A nanobody against an addiction module antidote protein

The nanobody in this study covers a largely helical face of its target, an addiction module antidote protein. Methionines and a tyrosine make one end of this surface greasy, two alanines leave a low patch in the middle, and glutamates give the other end a negative charge. All structures and binding outcomes described here are computed, and none comes from an assay.

Target sequence: MKRHDDAVVEMLRQDPGMALDYLRAAFDELDEQGGEAAFLMALRHVVEAQGGMAVVAERAKVSRESLYRALSPKGNPTLRTMTAVIKATGIQFHDLMHVH

Starting binder sequence: EVQLVESGGGLVQPGGSLRLSCAASGFTFGFYYMYWVRQAPGKGLEWVSEINQDGSSTKYADSVEGRFTISRDNAKNTLYLQMNSLRPEDTAVYYCAKRVRPGGPSPLSSLSRGQGTLVTVSS

The two are predicted to dock like this:
């Protein structure tokens, strides 16, 4: 685990309920240049805060290697993998949208 | 609602100083890299400065390096730009902006929700 002292990861560890708000913030930027990579980064921070790649990969029923690759800066996860990982963090896809 | 409200602009002589503020509300300030960008009359947006989420990393455009200092106070949800040794070419409307992205070279124009704050540097 390479980023334990990242300020955002530490904030998420102190208040796990912020994970949804953080993913929503990144989701809102998804259509902008670099937004896909930013979303993967945000998800990586949430995964790190929730025990790291090994723990979340087990919950998501994906290999640890697949999770590392999916959430890397140049990752291109399948929709299935993305959905599984987000659910493993306790968040559903529909929760990423703002209330109507 | 998400708001970014810039203030502190004005008319100043060359060599003078100004301190700009950006008051943020409606979102979690600490999630975001913050930016100052500016637009001189008749020109496109120009990136000025970037600060990471906790203020531990700052970056500046070459044209302002050594003269401008970006800072943030996360307890007050406020971003600052201290501008010293101002020059006529610094004349612009200054906007603050936010992005989730970790430090990248390309802070594209993101939407400021305010009108910006005008800095005019003139004799």
């Amino acid at each position: 685990m390479k980023r334990h002292d990242d300020a955002v990861v530490e904030m998420l560890r102190q208040d796990p309920g912020m994970a949804l708000d953080y993913l929503r913030a990144a989701f809102d930027e998804l259509d902008e240049q670099g937004g896909e990579a930013a979303f993967l980064m945000a998800l990586r921070h949430v995964v790190e805060a929730q025990g790291g790649m090994a723990v979340v990969a087990e919950r998501a029923k994906v290999s640890r290697e697949s999770l590392y690759r999916a959430l890397s800066p140049k990752g291109n996860p399948t929709l299935r993998t993305m959905t599984a990982v987000i659910k493993a963090t306790g968040i559903q896809f529909h929760d990423l949208m703002h209330v109507h | 609602e998400v708001q970014l409200v810039e203030s502190g602009g004005g008319l100043v002589q060359p060599g003078g100083s100004l301190r700009l503020s950006c008051a943020a509300s409606g979102f979690t300030f600490g999630f975001y890299y913050m930016y100052w960008v500016r637009q001189a009359p008749g020109k496109g947006l120009e990136w000025v400065s970037e600060i990471n989420q906790d203020g531990s990393s700052t970056k500046y455009a070459d044209s302002v390096e050594g003269r401008f200092t970006i800072s943030r106070d996360n307890a007050k949800n406020t971003l600052y730009l201290q501008m010293n040794s101002l020059r006529p070419e610094d004349t612009a409307v200054y906007y603050c902006a936010k992005r989730v992205r970790p430090g990248g070279p390309s802070p594209l124009s993101s939407l400021s929700r305010g009108q910006g704050t005008l800095v005019t540097v003139s004799s």

At the start, binder F31 in CDR1 lies against target M11, M18, D21 and Y22, while Q53 and D54 in CDR2 touch target V8 and A7. In CDR3, R99 forms a salt bridge with target E32, and V100 covers target A25, A26 and E29, with a backbone hydrogen bond to E29. Binder R101 hydrogen-bonds to the backbone of target Q33 and rests on G34 and A38, and binder P102 meets target M41. Each candidate carries substitutions in the parent, the best binder so far. Residues are numbered sequentially along each chain.

The first candidate is R99→G/V100→L/L108→Y, and the predicted verdict is a greatly impaired binder. No reliable pose emerges. Glycine cannot keep the salt bridge to target E32 and may also loosen CDR3, although its effect cannot be separated from those of the other two substitutions.

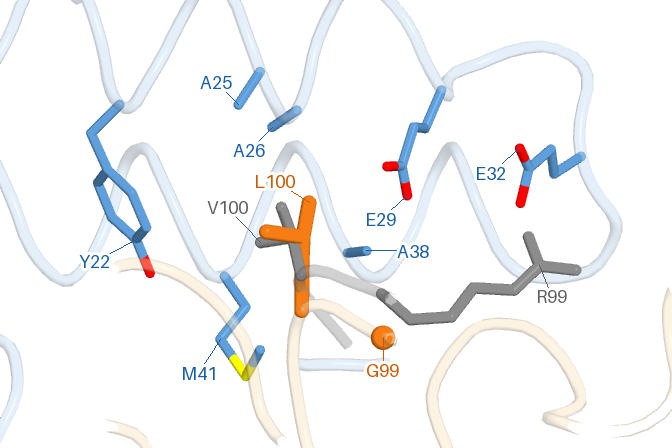
V100→L and R99→G near target A25, A26, E29 and E32, with old side chains in gray, new ones in orange and target residues in blue. Dashes in these pictures mark polar contacts in a single prediction; only those that persist from model to model count as bonds in the text.

Compared with the parent, R99→Y/V100→Y/R101→Y is predicted to bind far worse. Its position on the target is uncertain. Three bulky rings replace a small side chain and two positive charges, probably a poor match for the acidic surface around target E29 and E32.

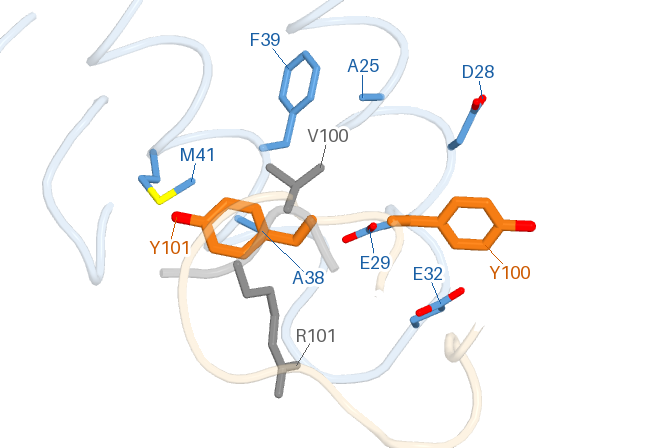
V100→Y and R101→Y, laid onto the parent's pose, near target A25, E29, E32 and A38.

With P102→L/L108→Y installed, the candidate is expected to be an inferior binder. It finds no dependable pose. Binder P102 touches target M41, whereas L108 has no lasting contact, so losing the proline's fit or its stiffening of the loop is a plausible cause.

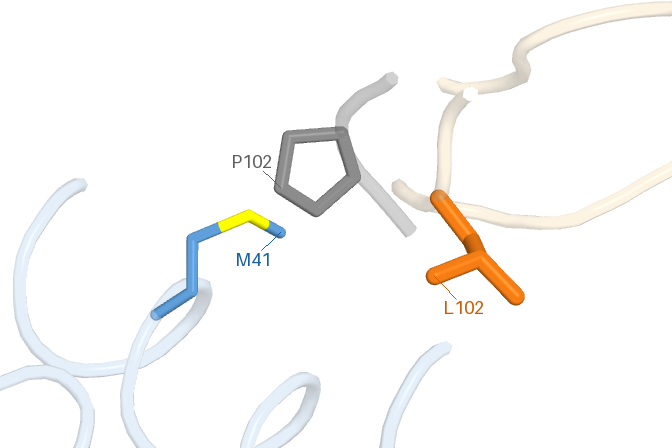
P102→L, laid onto the parent's pose, beside target M41.

Swapped into the parent, F31→E/R99→G/V100→I sharply impairs predicted binding. The complex cannot be modelled with confidence. Both ends of the interface may suffer, since a carboxylate replaces the ring between target M11 and M18 and the salt bridge to target E32 is no longer possible.

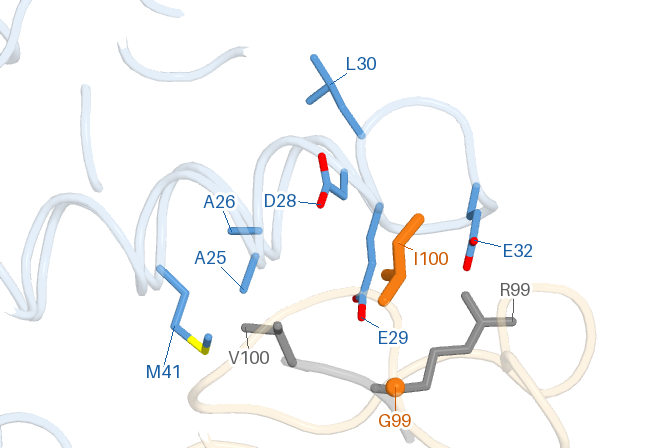
V100→I and R99→G, laid onto the parent's pose, near target A25, A26, E29 and E32.

Against the parent, G30→E/V100→I/L108→Y likely ties on predicted binding. Binder E30 rests on target M11, which glycine only grazes. Binder I100 keeps the backbone bond to target E29 and trades contact with A25 for Y22, while binder Y108 finds no stable partner. A slightly larger aliphatic residue thus seems tolerated at 100, and the parent stays.

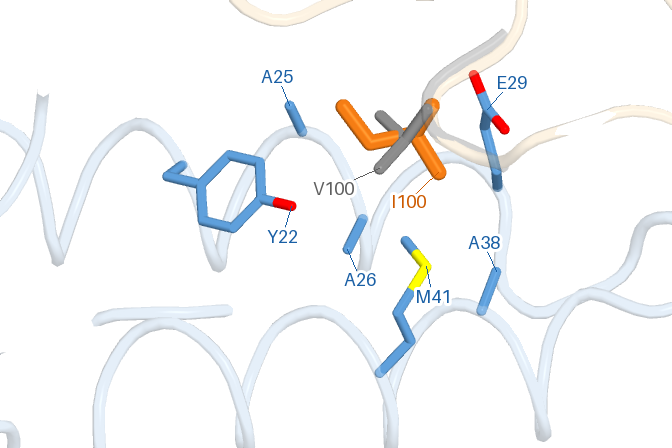
V100→I among target Y22, A25, A26 and E29.

For T28→R/R99→E, computed affinity is greatly diminished. No trustworthy pose is found. Binder T28 only brushes target M18 in the parent, so suspicion falls mainly on the charge reversal at 99, which would set a carboxylate against target E32.

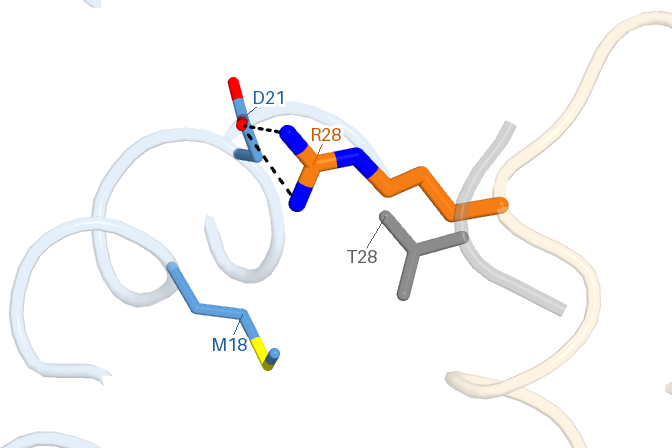
T28→R near target M18 and D21.

The predicted verdict on D54→W/R101→S is a much weaker binder. Its placement is unresolved. Serine is probably too short to reproduce the arginine's contacts with target Q33, G34 and A38, and tryptophan may crowd target A7; either could account for the loss.

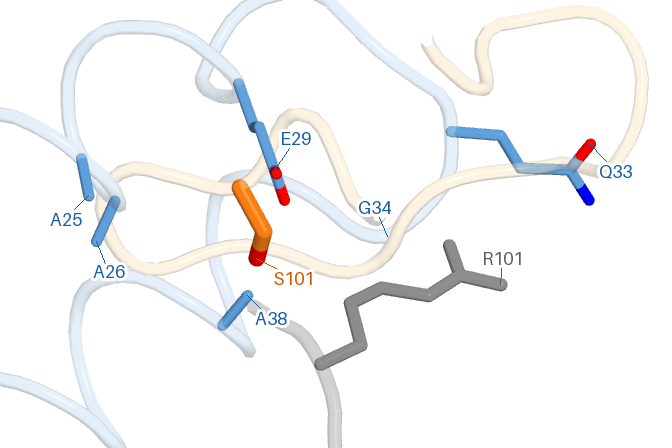
R101→S, laid onto the parent's pose, near target Q33, G34 and A38.

Set beside the parent, F31→I/L108→D/L111→N is predicted to bind better. Binder I31 keeps target M11, D21 and Y22 but releases M18. Binder T28 now touches and hydrogen-bonds to target D21, binder R101 adds a bond to the backbone of target G34, and binder Q53 leaves target V8. The smaller residue at 31 may let CDR1 settle closer. Positions 108 and 111 make no lasting contact before or after, so contacts cannot explain any share they have in the gain. This candidate becomes the parent.

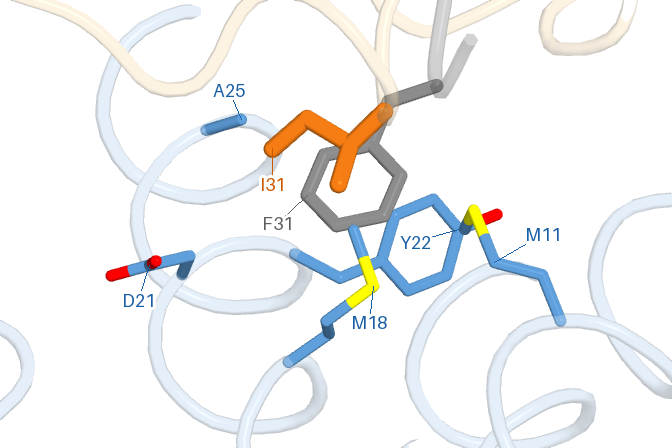
F31→I among target M11, M18, D21 and Y22.

Carrying G30→D/R99→L/S112→T, the binder is expected to be far inferior. No pose is well defined. Leucine cannot pair with target E32, and aspartate adds negative charge near an already acidic surface. Binder position 112 has no persistent contact in the parent and seems a less likely cause.

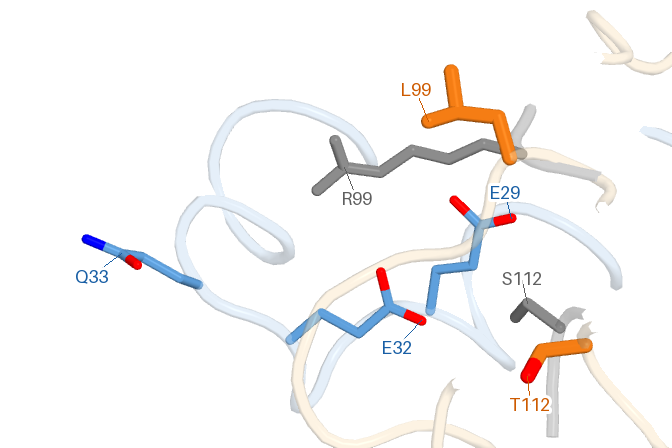
R99→L and S112→T, laid onto the parent's pose, near target E29, E32 and Q33.

G30→S/Y33→F probably draws level with the parent in predicted binding. Binder S30 only skims target M11 and M18, and binder F33 lies on target H4 as the tyrosine does, suggesting that the hydroxyl matters little in this parent. Binder I31 gains target M18 while binder V100 loses target Y22. Neither substitution is kept.

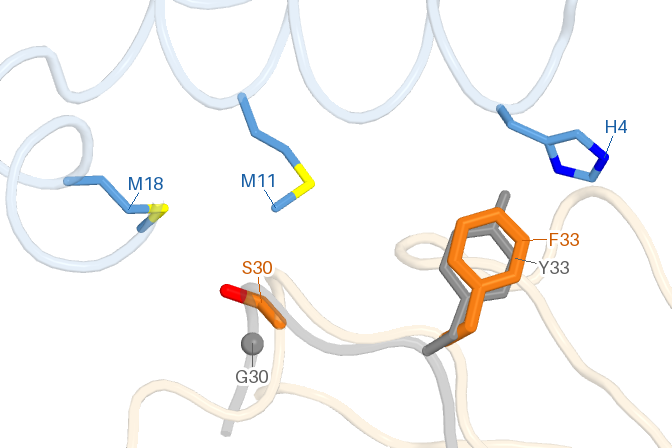
Y33→F and G30→S near target H4, M11 and M18.

Introducing I31→F/V100→K/S109→G severely weakens modelled binding. The pose is uncertain. Although this face of the target is acidic, binder position 100 sits largely on target Y22, A25 and A26, where burying a lysine's charge would likely be costly. The return of the ring at 31 may add to the loss.

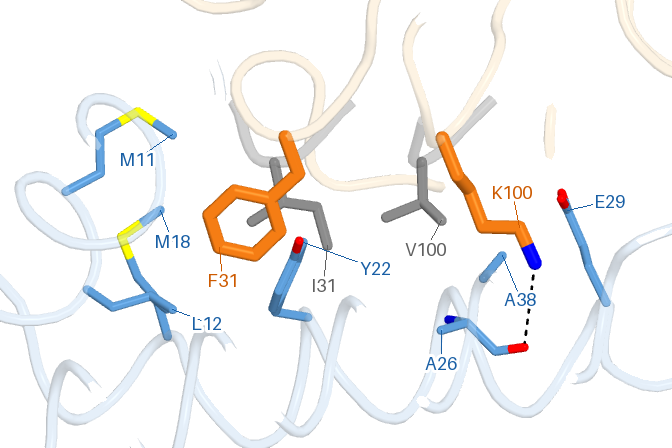
V100→K and I31→F near target M11, M18, Y22, A26 and E29.

For G30→Y/V100→L/D108→N, computed affinity is greatly improved. Where glycine scarcely reaches target M11, binder Y30 lies on M11 and M18 and hydrogen-bonds to target D15. Tyrosine suits such a site, offering a ring to the pliable methionines and a hydroxyl to the carboxylate beside them. Binder L100 keeps target Y22, A25 and A26 and the backbone bond to E29, while binder N108 has no steady partner. Binder I31 moves from target Y22 to M18, binder Q53 reaches target M11, and hydrogen bonds from binder R101 to target G34 and binder S106 to target E32 lapse. The tyrosine is the likeliest source of the gain, though it is not tested alone. All three substitutions pass into the new parent.

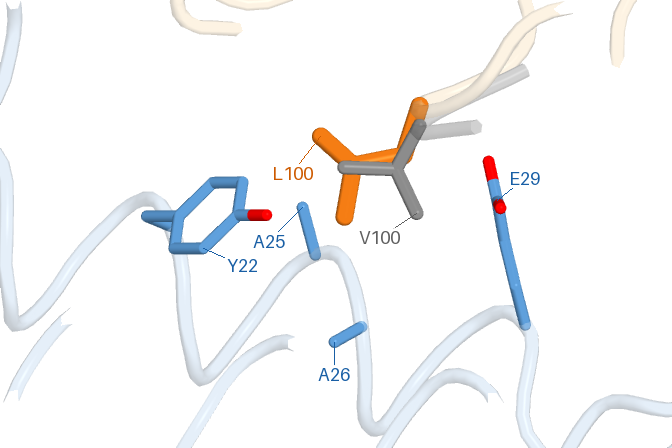
V100→L against target Y22, A25, A26 and E29.

The candidate I31→F/L100→V receives a predicted verdict of greatly impaired binding. Binder F31 spreads over target M11, M18, D21 and Y22, and binder V100 exchanges target Y22 for packing on E29. The pose shifts, returning CDR2 to target A7 and V8 and breaking the hydrogen bonds from binder T28 to target D21 and binder Y30 to target D15. The ring touches more of the target, but perhaps at its neighbours' expense.

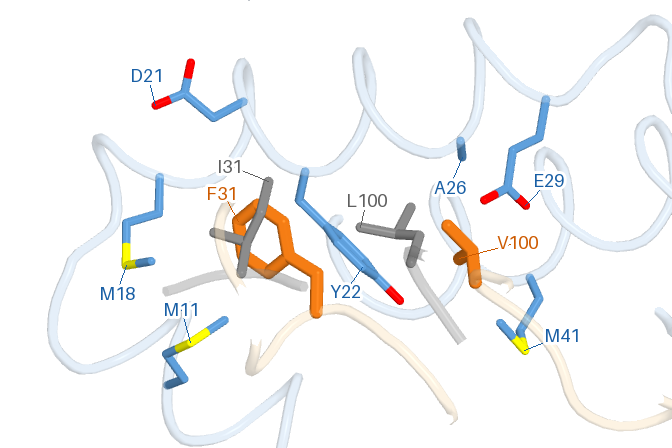
L100→V and I31→F near target M11, M18, D21, Y22, A26 and E29.

Relative to the parent, T28→N/S57→L/R101→Q is predicted to bind worse. Binder N28 loses the hydrogen bond to target D21, and binder L57 reaches target K2. In this parent R101 bonds to both target E32 and the Q33 backbone; glutamine turns instead to target Y22, A38 and M41. The binder shifts, gaining links from its Y30 to target D21 and its K98 to target E29. These apparently fail to repay the bonds lost by binder Y30, R99 and L100 to target D15, E32 and E29, respectively.

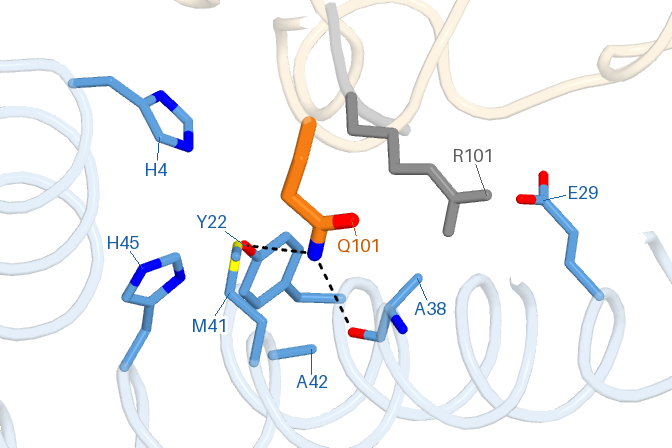
R101→Q near target Y22, E29, A38 and M41.

With I31→V/L100→V in place, the candidate is expected to be a superior binder. Binder V31 holds target M18 and D21 and adds Y22, while binder V100 covers target Y22, A25, A26 and E29. Binder D54 gains target M11, although binder T28 gives up its hydrogen bond to target D21. This candidate differs from I31→F/L100→V only at 31, so valine is clearly preferred to phenylalanine in this setting, probably because it fits without displacing Y30. Both valines are carried forward.

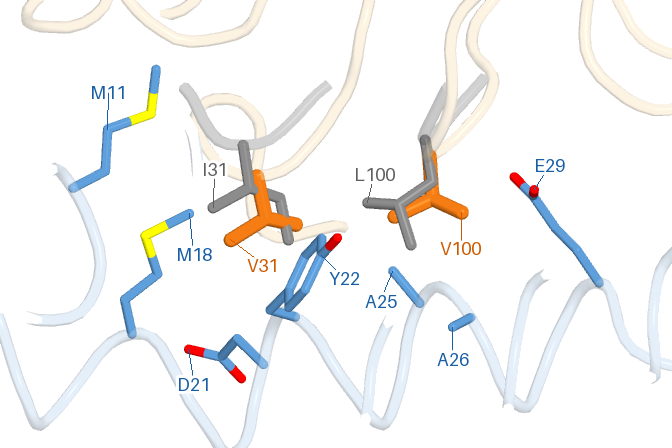
L100→V and I31→V against target M18, D21, Y22, A25, A26 and E29.

Placed in this new parent, N52→D/D54→L/R99→Q strongly reduces predicted binding. Binder D52 hydrogen-bonds to target H4, binder L54 covers target A7 and M11, and binder T28 regains its bond to target D21. Yet binder Q99 merely grazes target E29, both salt bridges to target E32 vanish, and binder P102 loses its contact with target H4. The lost charge pairing seems to outweigh the added contacts.

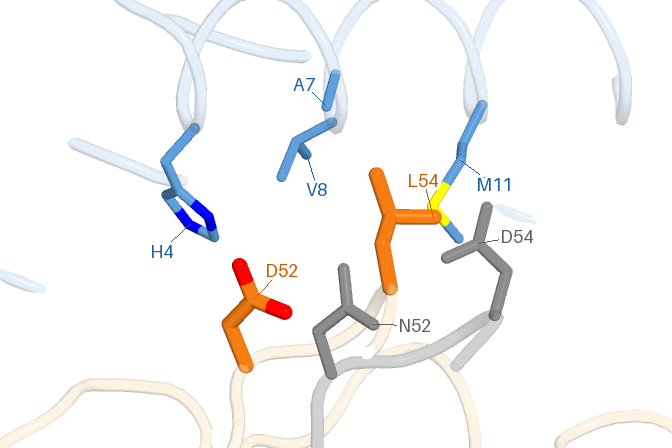
D54→L and N52→D near target H4, A7, V8 and M11.

Against the parent, Y30→G/V31→L/P105→R likely loses heavily on predicted binding. Glycine gives up target D15 and M18, and binder L31 reaches target V8, M11, L12 and Y22 in a shifted pose. Binder T28 and Y33 lose target D21 and H4, respectively, while binder R105 only brushes target Q33. A few new contacts from CDR2 and CDR3 do not appear to make up for the disturbance of CDR1.

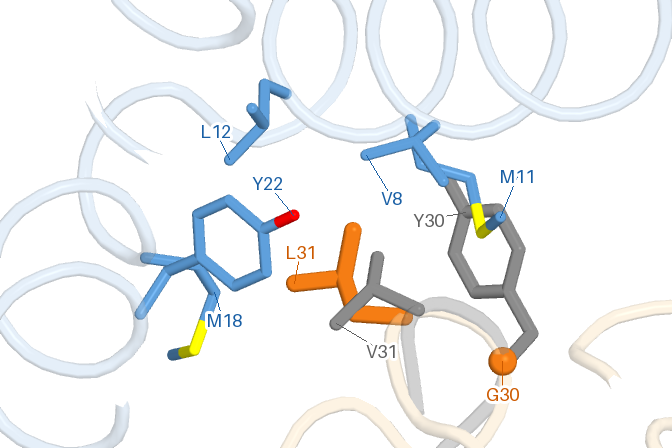
V31→L and Y30→G, with the parent laid onto the new pose, near target V8, M11, L12, M18 and Y22.

For Y30→G/V31→F/G104→S, computed affinity falls far below the parent's. Binder F31 adds target M11 and L12, but the bond to target D15 disappears with the tyrosine, binder T28 leaves target D21, and CDR2 leaves target M11. Binder S104 makes no regular contact. New links from binder R99 to target E29 and binder S109 to target E32 seem insufficient to compensate.

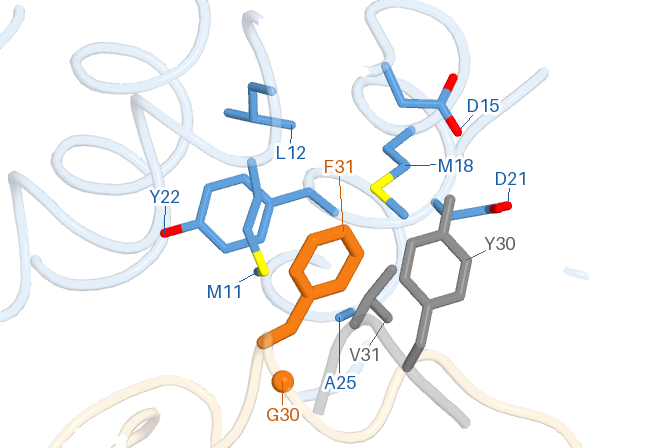
V31→F and Y30→G near target M11, L12, D15, M18, D21 and Y22.

The predicted verdict on Y30→G/V31→F is a greatly impaired binder. Binder G30 cannot reach target D15, binder F31 resumes its starting contacts, and the pose shifts so that CDR2 meets target A7 and V8. Binder T28 and Y33 come away from target D21 and H4. The pair thus produces a large loss without G104→S, suggesting that a ring at 31 cannot stand in for the tyrosine at 30.

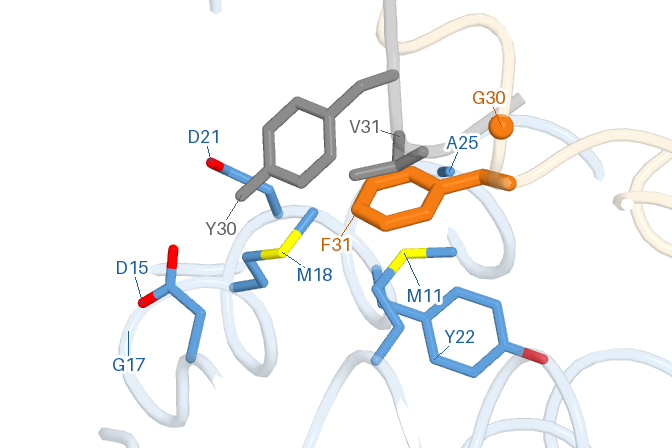
V31→F and Y30→G near target M11, D15, M18, D21 and Y22.

The best design is the candidate produced by I31→V/L100→V. It differs from the start by G30→Y/F31→V/L108→N/L111→N and is predicted to bind far better, with a confidently modelled interface.

Final binder sequence: EVQLVESGGGLVQPGGSLRLSCAASGFTFYVYYMYWVRQAPGKGLEWVSEINQDGSSTKYADSVEGRFTISRDNAKNTLYLQMNSLRPEDTAVYYCAKRVRPGGPSPNSSNSRGQGTLVTVSS

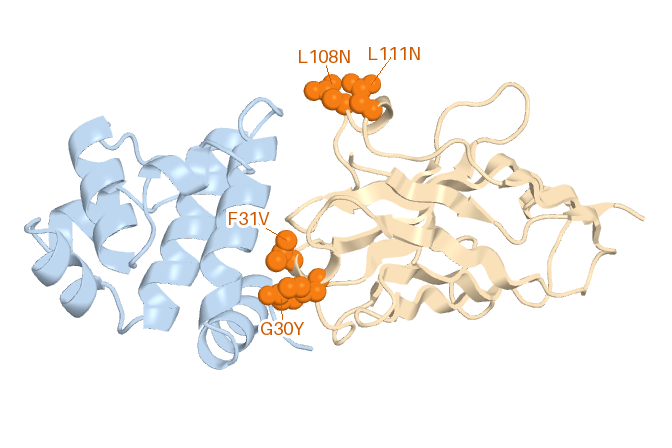
The whole final complex, with the target in pale blue, the binder in pale orange and side chains that differ from the start as orange spheres.

The predictions favor a binder anchored by CDR1 and CDR3. In CDR1 they favor tyrosine at 30, spanning target M18 and D15, beside a compact branched residue at 31, valine or isoleucine, on target M18, D21 and Y22. Binder T28, Y32 and Y33 lend support on target D21, A25 and H4, as do binder Q53 and D54 on target M11. In CDR3 they favor arginines at 99 and 101 facing target E32, a modest aliphatic residue such as valine at 100 over target A25 and A26, and proline at 102. Polar residues are accepted at binder 108 and 111, which make no lasting contact.

The predictions disfavor replacing either arginine, putting lysine or tyrosine at 100, stripping the tyrosine from 30, and filling 31 with phenylalanine or leucine, although most of these warnings rest on substitutions made in groups. On this surface, extra contacts appear to count for little when they cost the bonds to target D15 or E32.